User: How can an antibody grip a surface where charged side chains sit among greasy ones, beside loops with exposed backbone? The target is an anti-sigma factor antagonist from Blautia, and the binder is an antibody Fv.

Target: MCLSIFKHILSGREKMSLKIEKKNEGTKDTVFLTGRLDTTTASELDTFAEKELINTQELVLDFTGLEYISSAGLRVILKMQKLMNVKGTMKLIHVSDIIQDVFDITGFADILSIE

Starting design: VH: QVQLVQSGAEVKKPGSSVKVSCKASGYRFVLYETSWVRQAPGQGLEYLGYIWPIIDEINYNEKFKGRVTITADKSTSTAYMELSSLRSEDTAVYYCARQKLKTGDDSGFDVWGQGTMVTVSS VL: DVVMTQSPLSLPVTLGQPASISCRSSQSLVTGNGNNLLNWFQQRPGQSPRRLIYKGSNRDSGVPDRFSGSGSGTDFTLKISRVEAEDVGVYYCMQYKQQPYTFGQGTKLEIK

Co-folded model of the target and the binder:
């Protein structure tokens, strides 16, 4: 099942806030994050995970387009990891060097599976 | 060295409160859940709840909701459990234990504190 | 709540003989990726609990290889291939798939 980019993005804002796209392959979901995961957008990802990832057993978060992550964004990522620990697996891919440094400094790299 | 060190034994009267501390060392305290478990003399283990300091997430076993308060001080890497309206059946050893979030290898109460005896008597 | 039922509750064993402890859960403890969220703990007299087995079958570092865990879903077993004097204590299973986390009643292992 494919997501309509414009219809899902309209709830997440078009003004360079956060764009969330999902590619489903059975029980595997790849979620593409573009823009900023910050105080104003973190709840959008949180709500998306709660509503769109119910049956997900393998979750891949693709950070290719993610330009910025705040402490609020980090907390949502940690919450998602905790939920996926019971359901299956989660990994992060294409994490930029800058965001990787944030994960290393905060210790989140010990919790998250980063490829 | 990873360890959890708890406050000393307490003797309390019925109706009062007790606050037990659990100081973590040797690891990044805020990244782990710290849970509380009690054991009445000669009895089994009973789970009270947890705190996950990095996101300030707290959960209580419904059996104790309303009487138990779990908190943490991030600056001292210390978790606290306070039990109010004490009764004689609350006499128990109270343990803290940590849980690593990642499901890889070491989930589920891999490190325990030494225990704190709380005695409730008239 | 997930109910955890251990049997036997009392287990007298002759030194050097095998021991087996059963733990059943009222709900499946398996995750989507096949992990069983069940741990085994040993509590020696006067001590804090010590984790022996995590995720149903994985032995913790420093735990003798005479301890093994098996089972999946709702039925789990802790085995001690050859009981030694230091194995005296109470053994607990715990599920951590669903809040509140719950323990079995405990199995008291004694040397007869």
């Amino acid at each position: 099942m494919c997501l309509s980019i414009f219809k899902h993005i309209l709830s997440g804002r078009e003004k360079m806030s956060l764009k969330i796209e999902k590619k489903n392959e059975g029980t595997k979901d790849t979620v593409f994050l573009t823009g900023r995961l910050d105080t104003t957008t973190a709840s959008e990802l949180d709500t998306f995970a709660e509503k769109e990832l119910i049956n997900t057993q393998e979750l891949v978060l693709d950070f290719t387009g993610l330009e910025y992550i705040s402490s609020a964004g980090l907390r949502v990522i940690l919450k998602m990891q905790k939920l996926m620990n019971v359901k299956g697996t989660m990994k992060l891919i294409h994490v930029s060097d800058i965001i990787q440094d944030v994960f290393d400094i905060t210790g989140f790299a010990d919790i998250l599976s980063i490829e | 060295q990873v360890q959890l060190v708890q406050s000393g034994a307490e003797v309390k009267k019925p109706g009062s409160s007790v606050k037990v501390s659990c100081k973590a060392s040797g690891y990044r305290f805020v990244l782990y859940e710290t849970s509380w478990v009690r054991q009445a003399p000669g009895q089994g283990l009973e789970y009270l709840g947890y705190i996950w300091p990095i996101i300030d997430e707290i959960n209580y076993n419904e059996k104790f909701k309303g009487r138990v308060t779990i908190t943490a001080d991030k600056s001292t890497s210390t978790a606290y459990m306070e039990l109010s309206s004490l009764r004689s059946e609350d006499t128990a050893v109270y343990y803290c234990a940590r849980q690593k979030l990642k499901t890889g290898d070491d989930s589920g109460f891999d490190v325990w504190g030494q225990g704190t005896m709380v005695t409730v008597s008239s | 709540d997930v109910v955890m039922t251990q049997s036997p509750l009392s287990l007298p064993v002759t030194l050097g003989q095998p021991a087996s402890i059963s733990c059943r859960s009222s709900q499946s403890l398996v995750t989507g990726n096949g992990n069983n969220l069940l741990n085994w703990f040993q509590q020696r007299p006067g001590q804090s609990p010590r984790r022996l087995i995590y995720k149903g079958s994985n032995r913790d570092s420093g735990v003798p290889d005479r301890f093994s865990g098996s089972g999946s879903g709702t039925d789990f077993t802790l085995k001690i291939s050859r009981v030694e004097a230091e194995d005296v204590g109470v053994y607990y299973c715990m599920q951590y798939k669903q809040q509140p986390y719950t323990f079995g009643q405990g199995t008291k292992l004694e040397i007869k």

Reply: It has to cover the nonpolar patches while giving partners to any polar groups it buries. Here the target's helices carry basic R75, K79 and K82 alongside hydrophobic L78, V86, F108 and I111. Numbering runs sequentially along each chain and follows no antibody scheme. All structures and binding effects here are computed, not measured.

User: If the first trial introduces heavy-chain L101I, should we expect the binder to improve?

Reply: Yes, improvement is expected, and the swap is kept. In CDR-H3, leucine rests against target K82 and I111 and makes a backbone hydrogen bond to N85. Isoleucine, which branches closer to the backbone, retains only the K82 contact, so the contacts don't explain the gain.

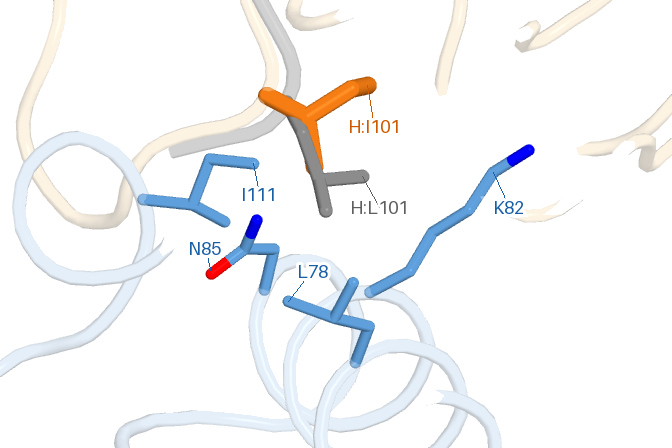
Heavy-chain L101I, with the old side chain gray, the new one orange, and target L78, K82, N85 and I111 blue. These views use one predicted model apiece and draw its polar contacts as dashes; some don't hold up in repeat predictions, and the text doesn't count them.

User: True or false: relative to the best design so far, heavy-chain I55L is predicted to favor binding.

Reply: False; it is predicted to disfavor binding, so I55 stays. This CDR-H2 isoleucine lies against target R75 and L78, with a backbone hydrogen bond to R75. Leucine loses that bond and trades L78 for K79. Although heavy-chain L31, I54 and I101 gain contacts, isoleucine's shape may suit the hydrophobic patch at target L78 better.

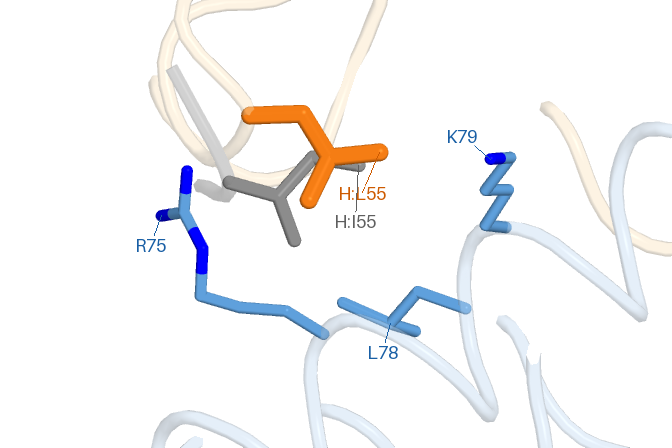
Heavy-chain I55L beside target R75, L78 and K79.

User: What is the expected affinity change for heavy-chain D106Y?

Reply: A predicted increase, and the swap carries forward. The CDR-H3 aspartate has no lasting contact with the target, whereas tyrosine settles against target N85 and V86. Its large ring probably covers helix surface that a short carboxylate cannot.

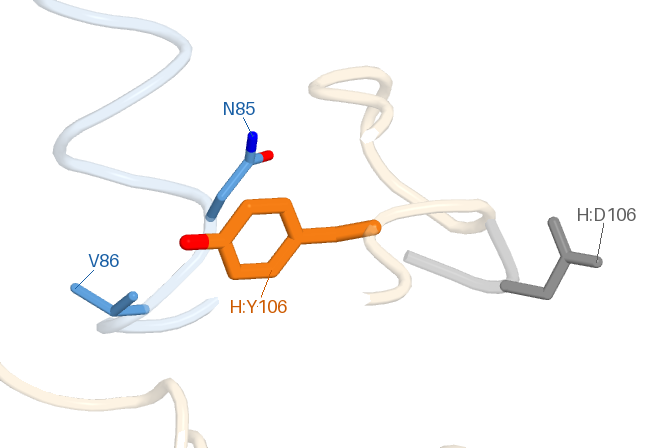
Heavy-chain D106Y near target N85 and V86, with the old binder laid onto the new pose.

User: Would the modelled binder bind better or worse after heavy-chain T103S?

Reply: Better, by prediction, so serine is kept. Threonine in this CDR-H3 position hydrogen-bonds to target Q81 and N85 and touches T89. Serine instead makes a backbone-to-backbone hydrogen bond with target I111 and nestles against L112 and S113. Shedding the methyl group may let the loop lie along this other stretch of the target.

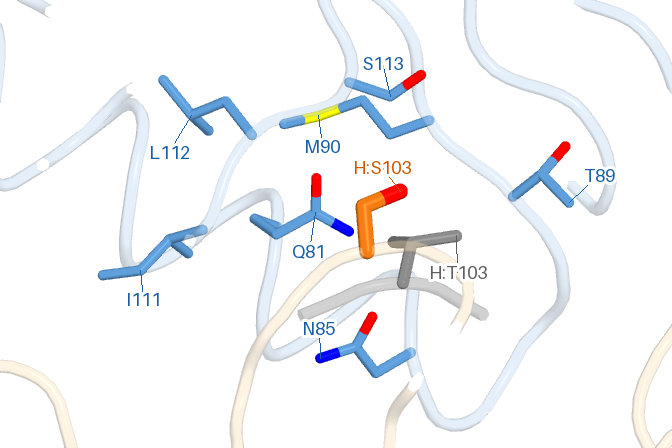
Heavy-chain T103S among target Q81, N85, T89, M90, I111, L112 and S113.

User: Is heavy-chain R28T+S103R predicted to bind less or more avidly than the best design so far?

Reply: Far less avidly, the prediction says, and neither swap is kept. In CDR-H1, R28 hydrogen-bonds to the backbone of target T106, while threonine finds no stable partner. Heavy-chain R103 preserves the backbone bond with target I111 but loses serine's fit against L112 and S113.

Elsewhere, heavy-chain Y50, I55 and I101 lose contacts, while light-chain N33 gains a hydrogen bond to the backbone of target G88. Both swaps remove something, so neither can take the blame alone.

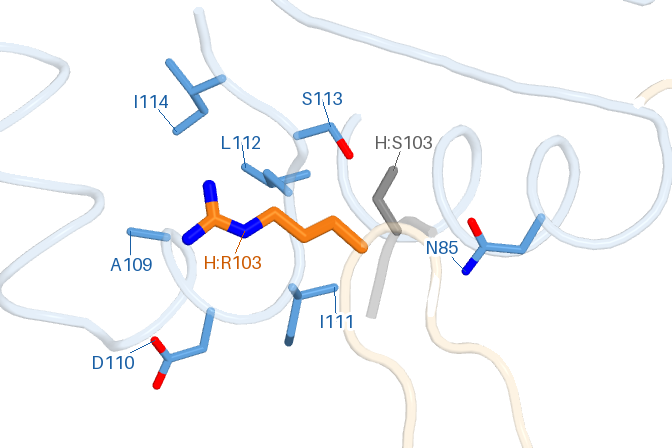
Heavy-chain S103R with nearby target residues including N85, I111, L112 and S113.

User: If we introduce heavy-chain I101L+K102H, should we expect an improvement?

Reply: No, expect no meaningful change, and the pair is set aside. Leucine keeps the backbone bond that I101 now makes to target N85 and adds contact with K82. Histidine, like the lysine it replaces, leans on target D110 and I111, but it also touches L112 and moves its hydrogen bond from the backbone of D110 to that of L112. These may be equivalent arrangements, or their effects may cancel.

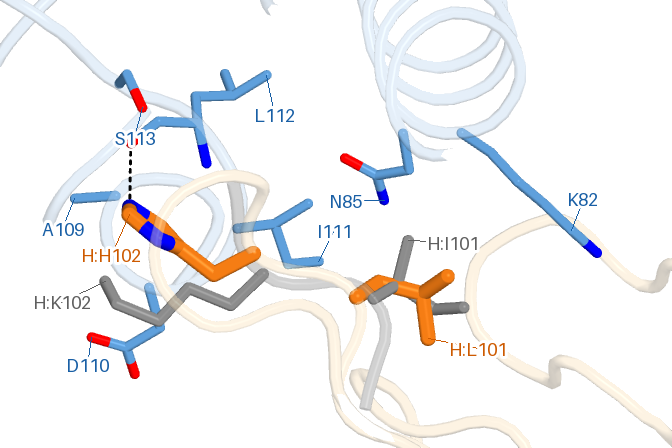
Heavy-chain I101L+K102H with target residues including K82, N85, D110, I111 and L112.

User: True or false: heavy-chain E33D+E57D would favor predicted binding.

Reply: True, binding is predicted to improve, and both swaps join the best design so far. Position 33 in CDR-H1 and position 57 in CDR-H2 form salt bridges with target K82 both before and after. Aspartate is shorter and has less flexibility to lose on binding, which might help. The unchanged contacts don't establish that, and the trial cannot separate the two swaps.

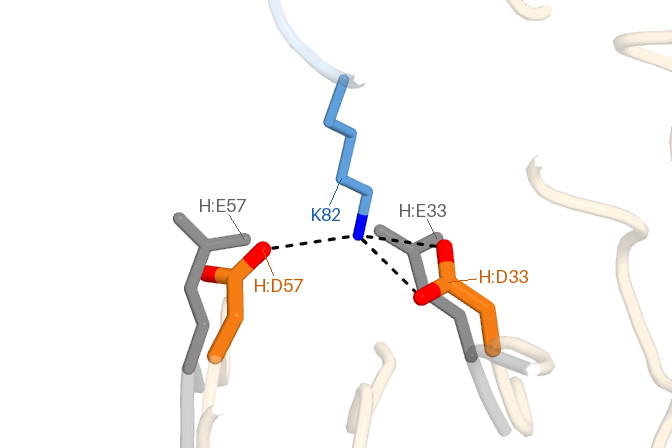
Heavy-chain E33D+E57D around target K82.

User: What affinity change is expected from heavy-chain F109L?

Reply: None to speak of is predicted, so F109 remains. Neither side chain at this CDR-H3 position holds a contact with the target. Heavy-chain Y50 loses its hydrogen bond to target K82 at no evident cost, perhaps because that lysine still has its acidic partners.

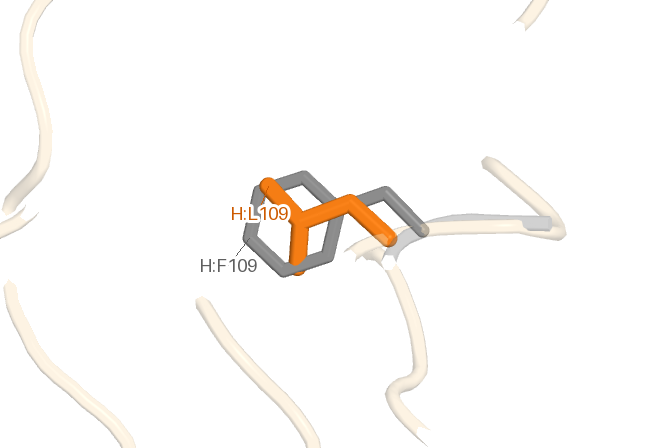
Heavy-chain F109L, with no target residue close enough to draw.

User: Should we expect better or worse binding after light-chain V30L?

Reply: Neither; predicted binding is similar, and valine stays. This CDR-L1 position doesn't steadily engage the target with either residue. Nearby, light-chain N33 picks up a hydrogen bond to the backbone of target G88, but it brings no clear benefit.

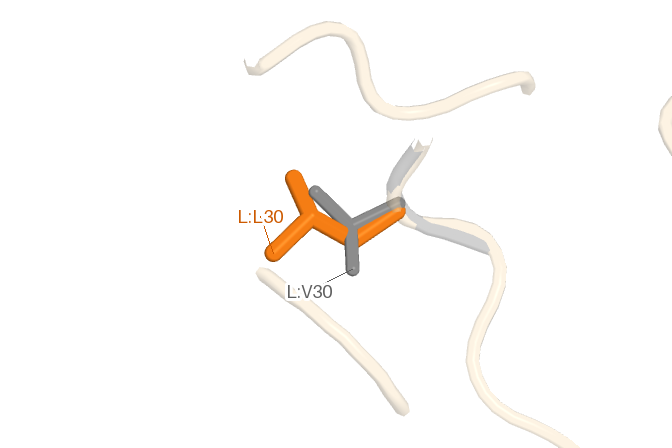
Light-chain V30L, with no target residue in drawing range.

User: Would heavy-chain R28T+Y106R be expected to bind less or more avidly than the best design so far?

Reply: Much less avidly in the prediction, so both swaps are dropped. Threonine again gives up the bond to the backbone of target T106, and arginine loses tyrosine's hold on target N85 and V86. The hydrogen bond from heavy-chain Y50 to target K82 also goes.

R28T has now appeared in two large declines, which suggests that R28 matters. Each time, though, the accompanying swap removes a favorable residue, so its own share is unknown.

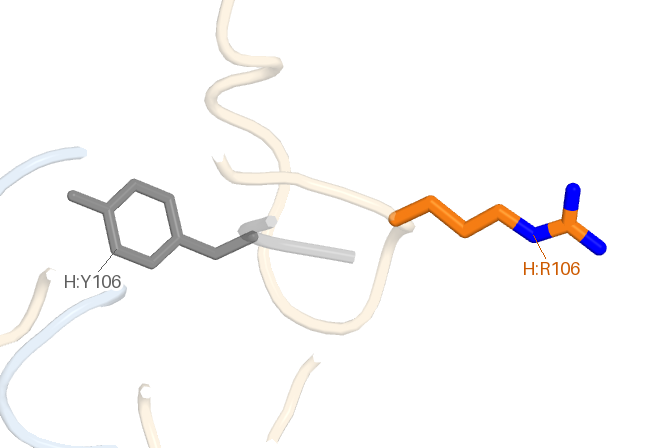
Heavy-chain Y106R, with the old binder laid onto the new pose and no target residue near enough to draw.

User: Should we expect heavy-chain I101M to improve the binder?

Reply: No, expect about the same result, and I101 is retained. Both residues rest on target K82, and methionine adds a backbone hydrogen bond to N85. Starting leucine has that bond too, so it seems a poor guide to which side chain is favored here.

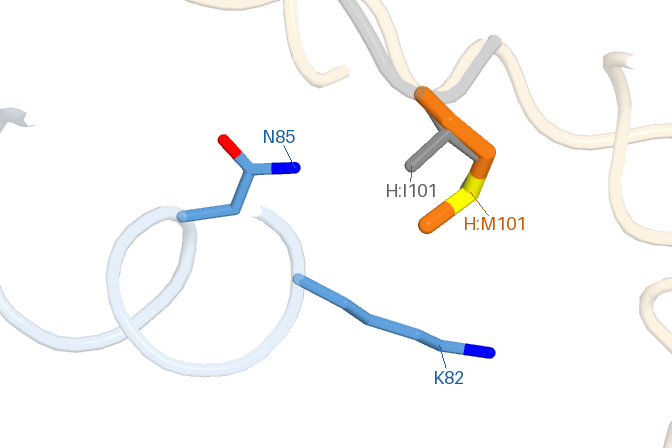
Heavy-chain I101M beside target K82 and N85.

User: True or false: light-chain K97R is predicted to favor binding over the best design so far.

Reply: False; modelled binding is essentially unaffected, and lysine stays. This CDR-L3 lysine only grazes target V86, whereas arginine hydrogen-bonds to its backbone. A new hydrogen bond often just replaces one with water, which could explain the lack of gain.

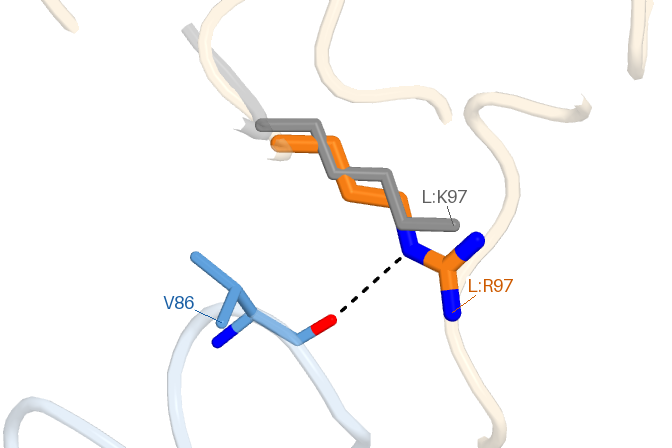
Light-chain K97R next to target V86.

User: What is the expected affinity change for heavy-chain D105E?

Reply: Nothing appreciable is predicted, so the swap is left out. Neither acid finds a lasting partner on the target from this CDR-H3 position. Along the loop, heavy-chain K102 gains contact with target I111, while heavy-chain S103 slips off target S113.

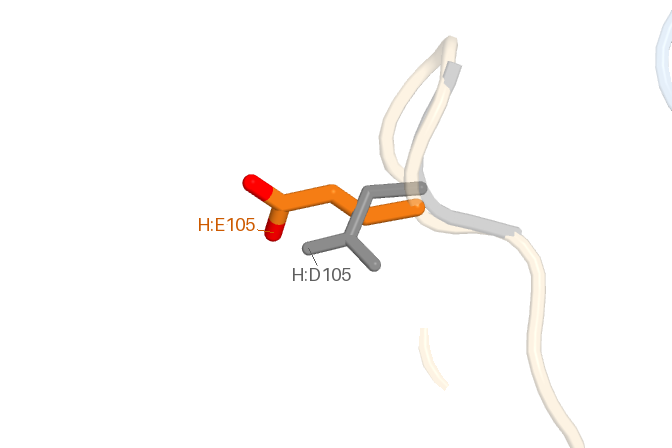
Heavy-chain D105E, with no target residue close enough to show.

User: Would modelled binding be better or worse after heavy-chain V30T?

Reply: Neither, it is expected to be similar, and V30 remains. Threonine replaces a methyl with a hydroxyl while keeping much the same shape. Neither residue keeps in touch with the target, so this CDR-H1 position probably has little reason to prefer one.

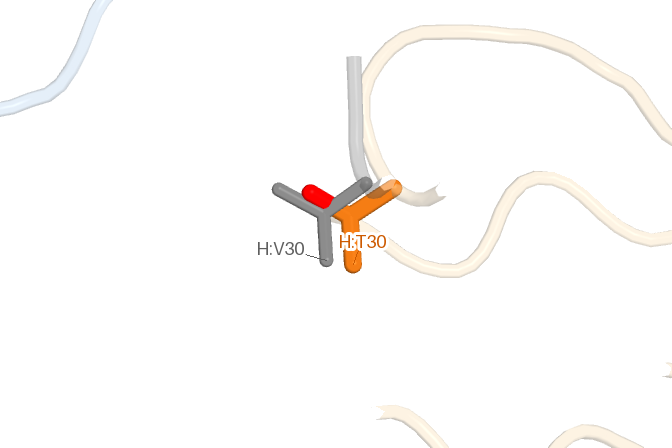
Heavy-chain V30T, with the target too distant to draw.

User: Is light-chain K97W predicted to bind less or more avidly than the best design so far?

Reply: Less avidly, as computed, so lysine stays again. Tryptophan presses against target V86, which lysine only brushes, and that added contact doesn't explain the decline. Since arginine is tolerated, the position may prefer a flexible, charged side chain to a bulky ring.

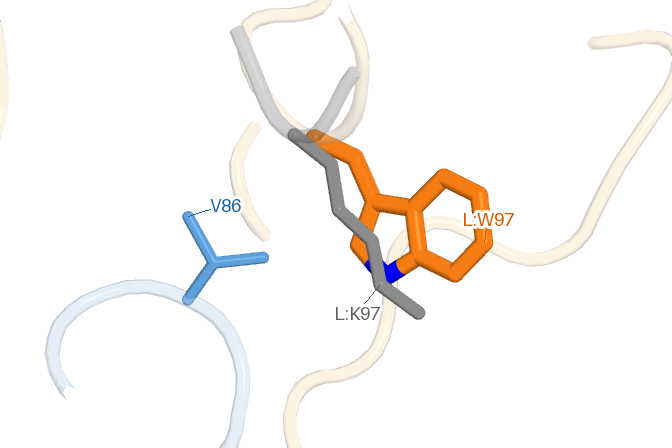
Light-chain K97W next to target V86.

User: If we introduce heavy-chain L31V + light-chain Y96A, should we expect the binder to improve?

Reply: No, expect a decline, and neither swap is kept. In CDR-H1, leucine spans target G107 and I111, while the shorter valine reaches only I111. Light-chain position 96 in CDR-L3 skims target V86 as either tyrosine or alanine.

Meanwhile, heavy-chain Y106 loses contact with target V86, and heavy-chain K102 gains contact with target I111. The cost could come from valine's shorter reach, from lost support for Y106, or from both.

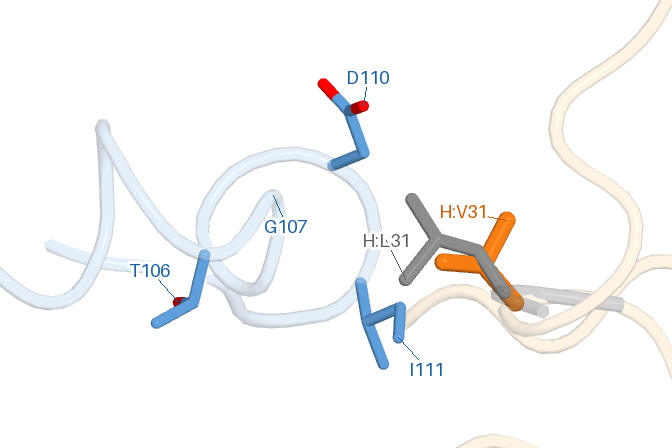
Heavy-chain L31V near target T106, G107, D110 and I111.

User: Which design comes out best overall?

Reply: The one carrying heavy-chain E33D+E57D+L101I+T103S+D106Y, with the light chain unchanged. It is predicted to bind far better than the start, and its interface is modelled with confidence.

Final design: VH: QVQLVQSGAEVKKPGSSVKVSCKASGYRFVLYDTSWVRQAPGQGLEYLGYIWPIIDDINYNEKFKGRVTITADKSTSTAYMELSSLRSEDTAVYYCARQKIKSGDYSGFDVWGQGTMVTVSS VL: DVVMTQSPLSLPVTLGQPASISCRSSQSLVTGNGNNLLNWFQQRPGQSPRRLIYKGSNRDSGVPDRFSGSGSGTDFTLKISRVEAEDVGVYYCMQYKQQPYTFGQGTKLEIK

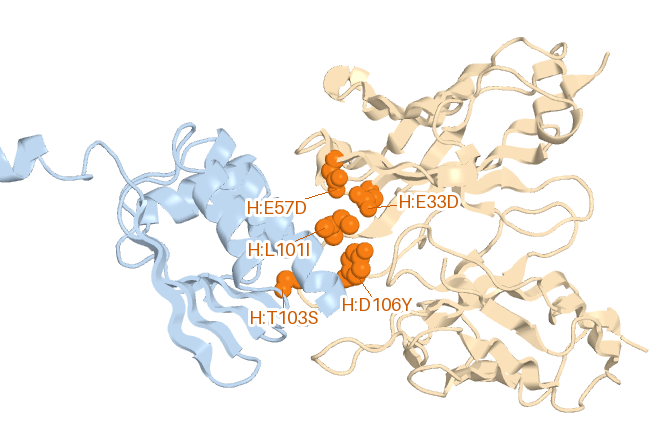
The whole final complex, with the target pale blue, the binder pale orange, and side chains that differ from the start as orange spheres.

User: What does this target want from a binder?

Reply: The predictions favor surrounding target K82 with both charge and nonpolar surface. Short acids at heavy-chain 33 and 57, favored as a pair, supply salt bridges, while heavy-chain Y50 adds a hydrogen bond and W52 and I101 flank the lysine. Methionine also serves at 101.

On the hydrophobic patches, they favor heavy-chain I54 and I55 against target L78, heavy-chain L31 across target G107 and I111, and a tyrosine ring at heavy-chain 106 over target N85 and V86. Light-chain T31, G32, N33 and L37 line the target from V86 to T89, though no trial varies them.

The favored design also pairs with the target's backbone. Long, basic heavy-chain R28 and K102 reach target T106 and D110 respectively, and small heavy-chain S103 bonds to target M90 and I111.

The predictions argue against leucine at heavy-chain 55, tryptophan at light-chain 97, and trimming heavy-chain L31 and light-chain Y96 together. Above all, they disfavor losing heavy-chain R28 while placing arginine at heavy-chain 103 or 106. Conservative swaps that stay out of contact with the target are expected to change little.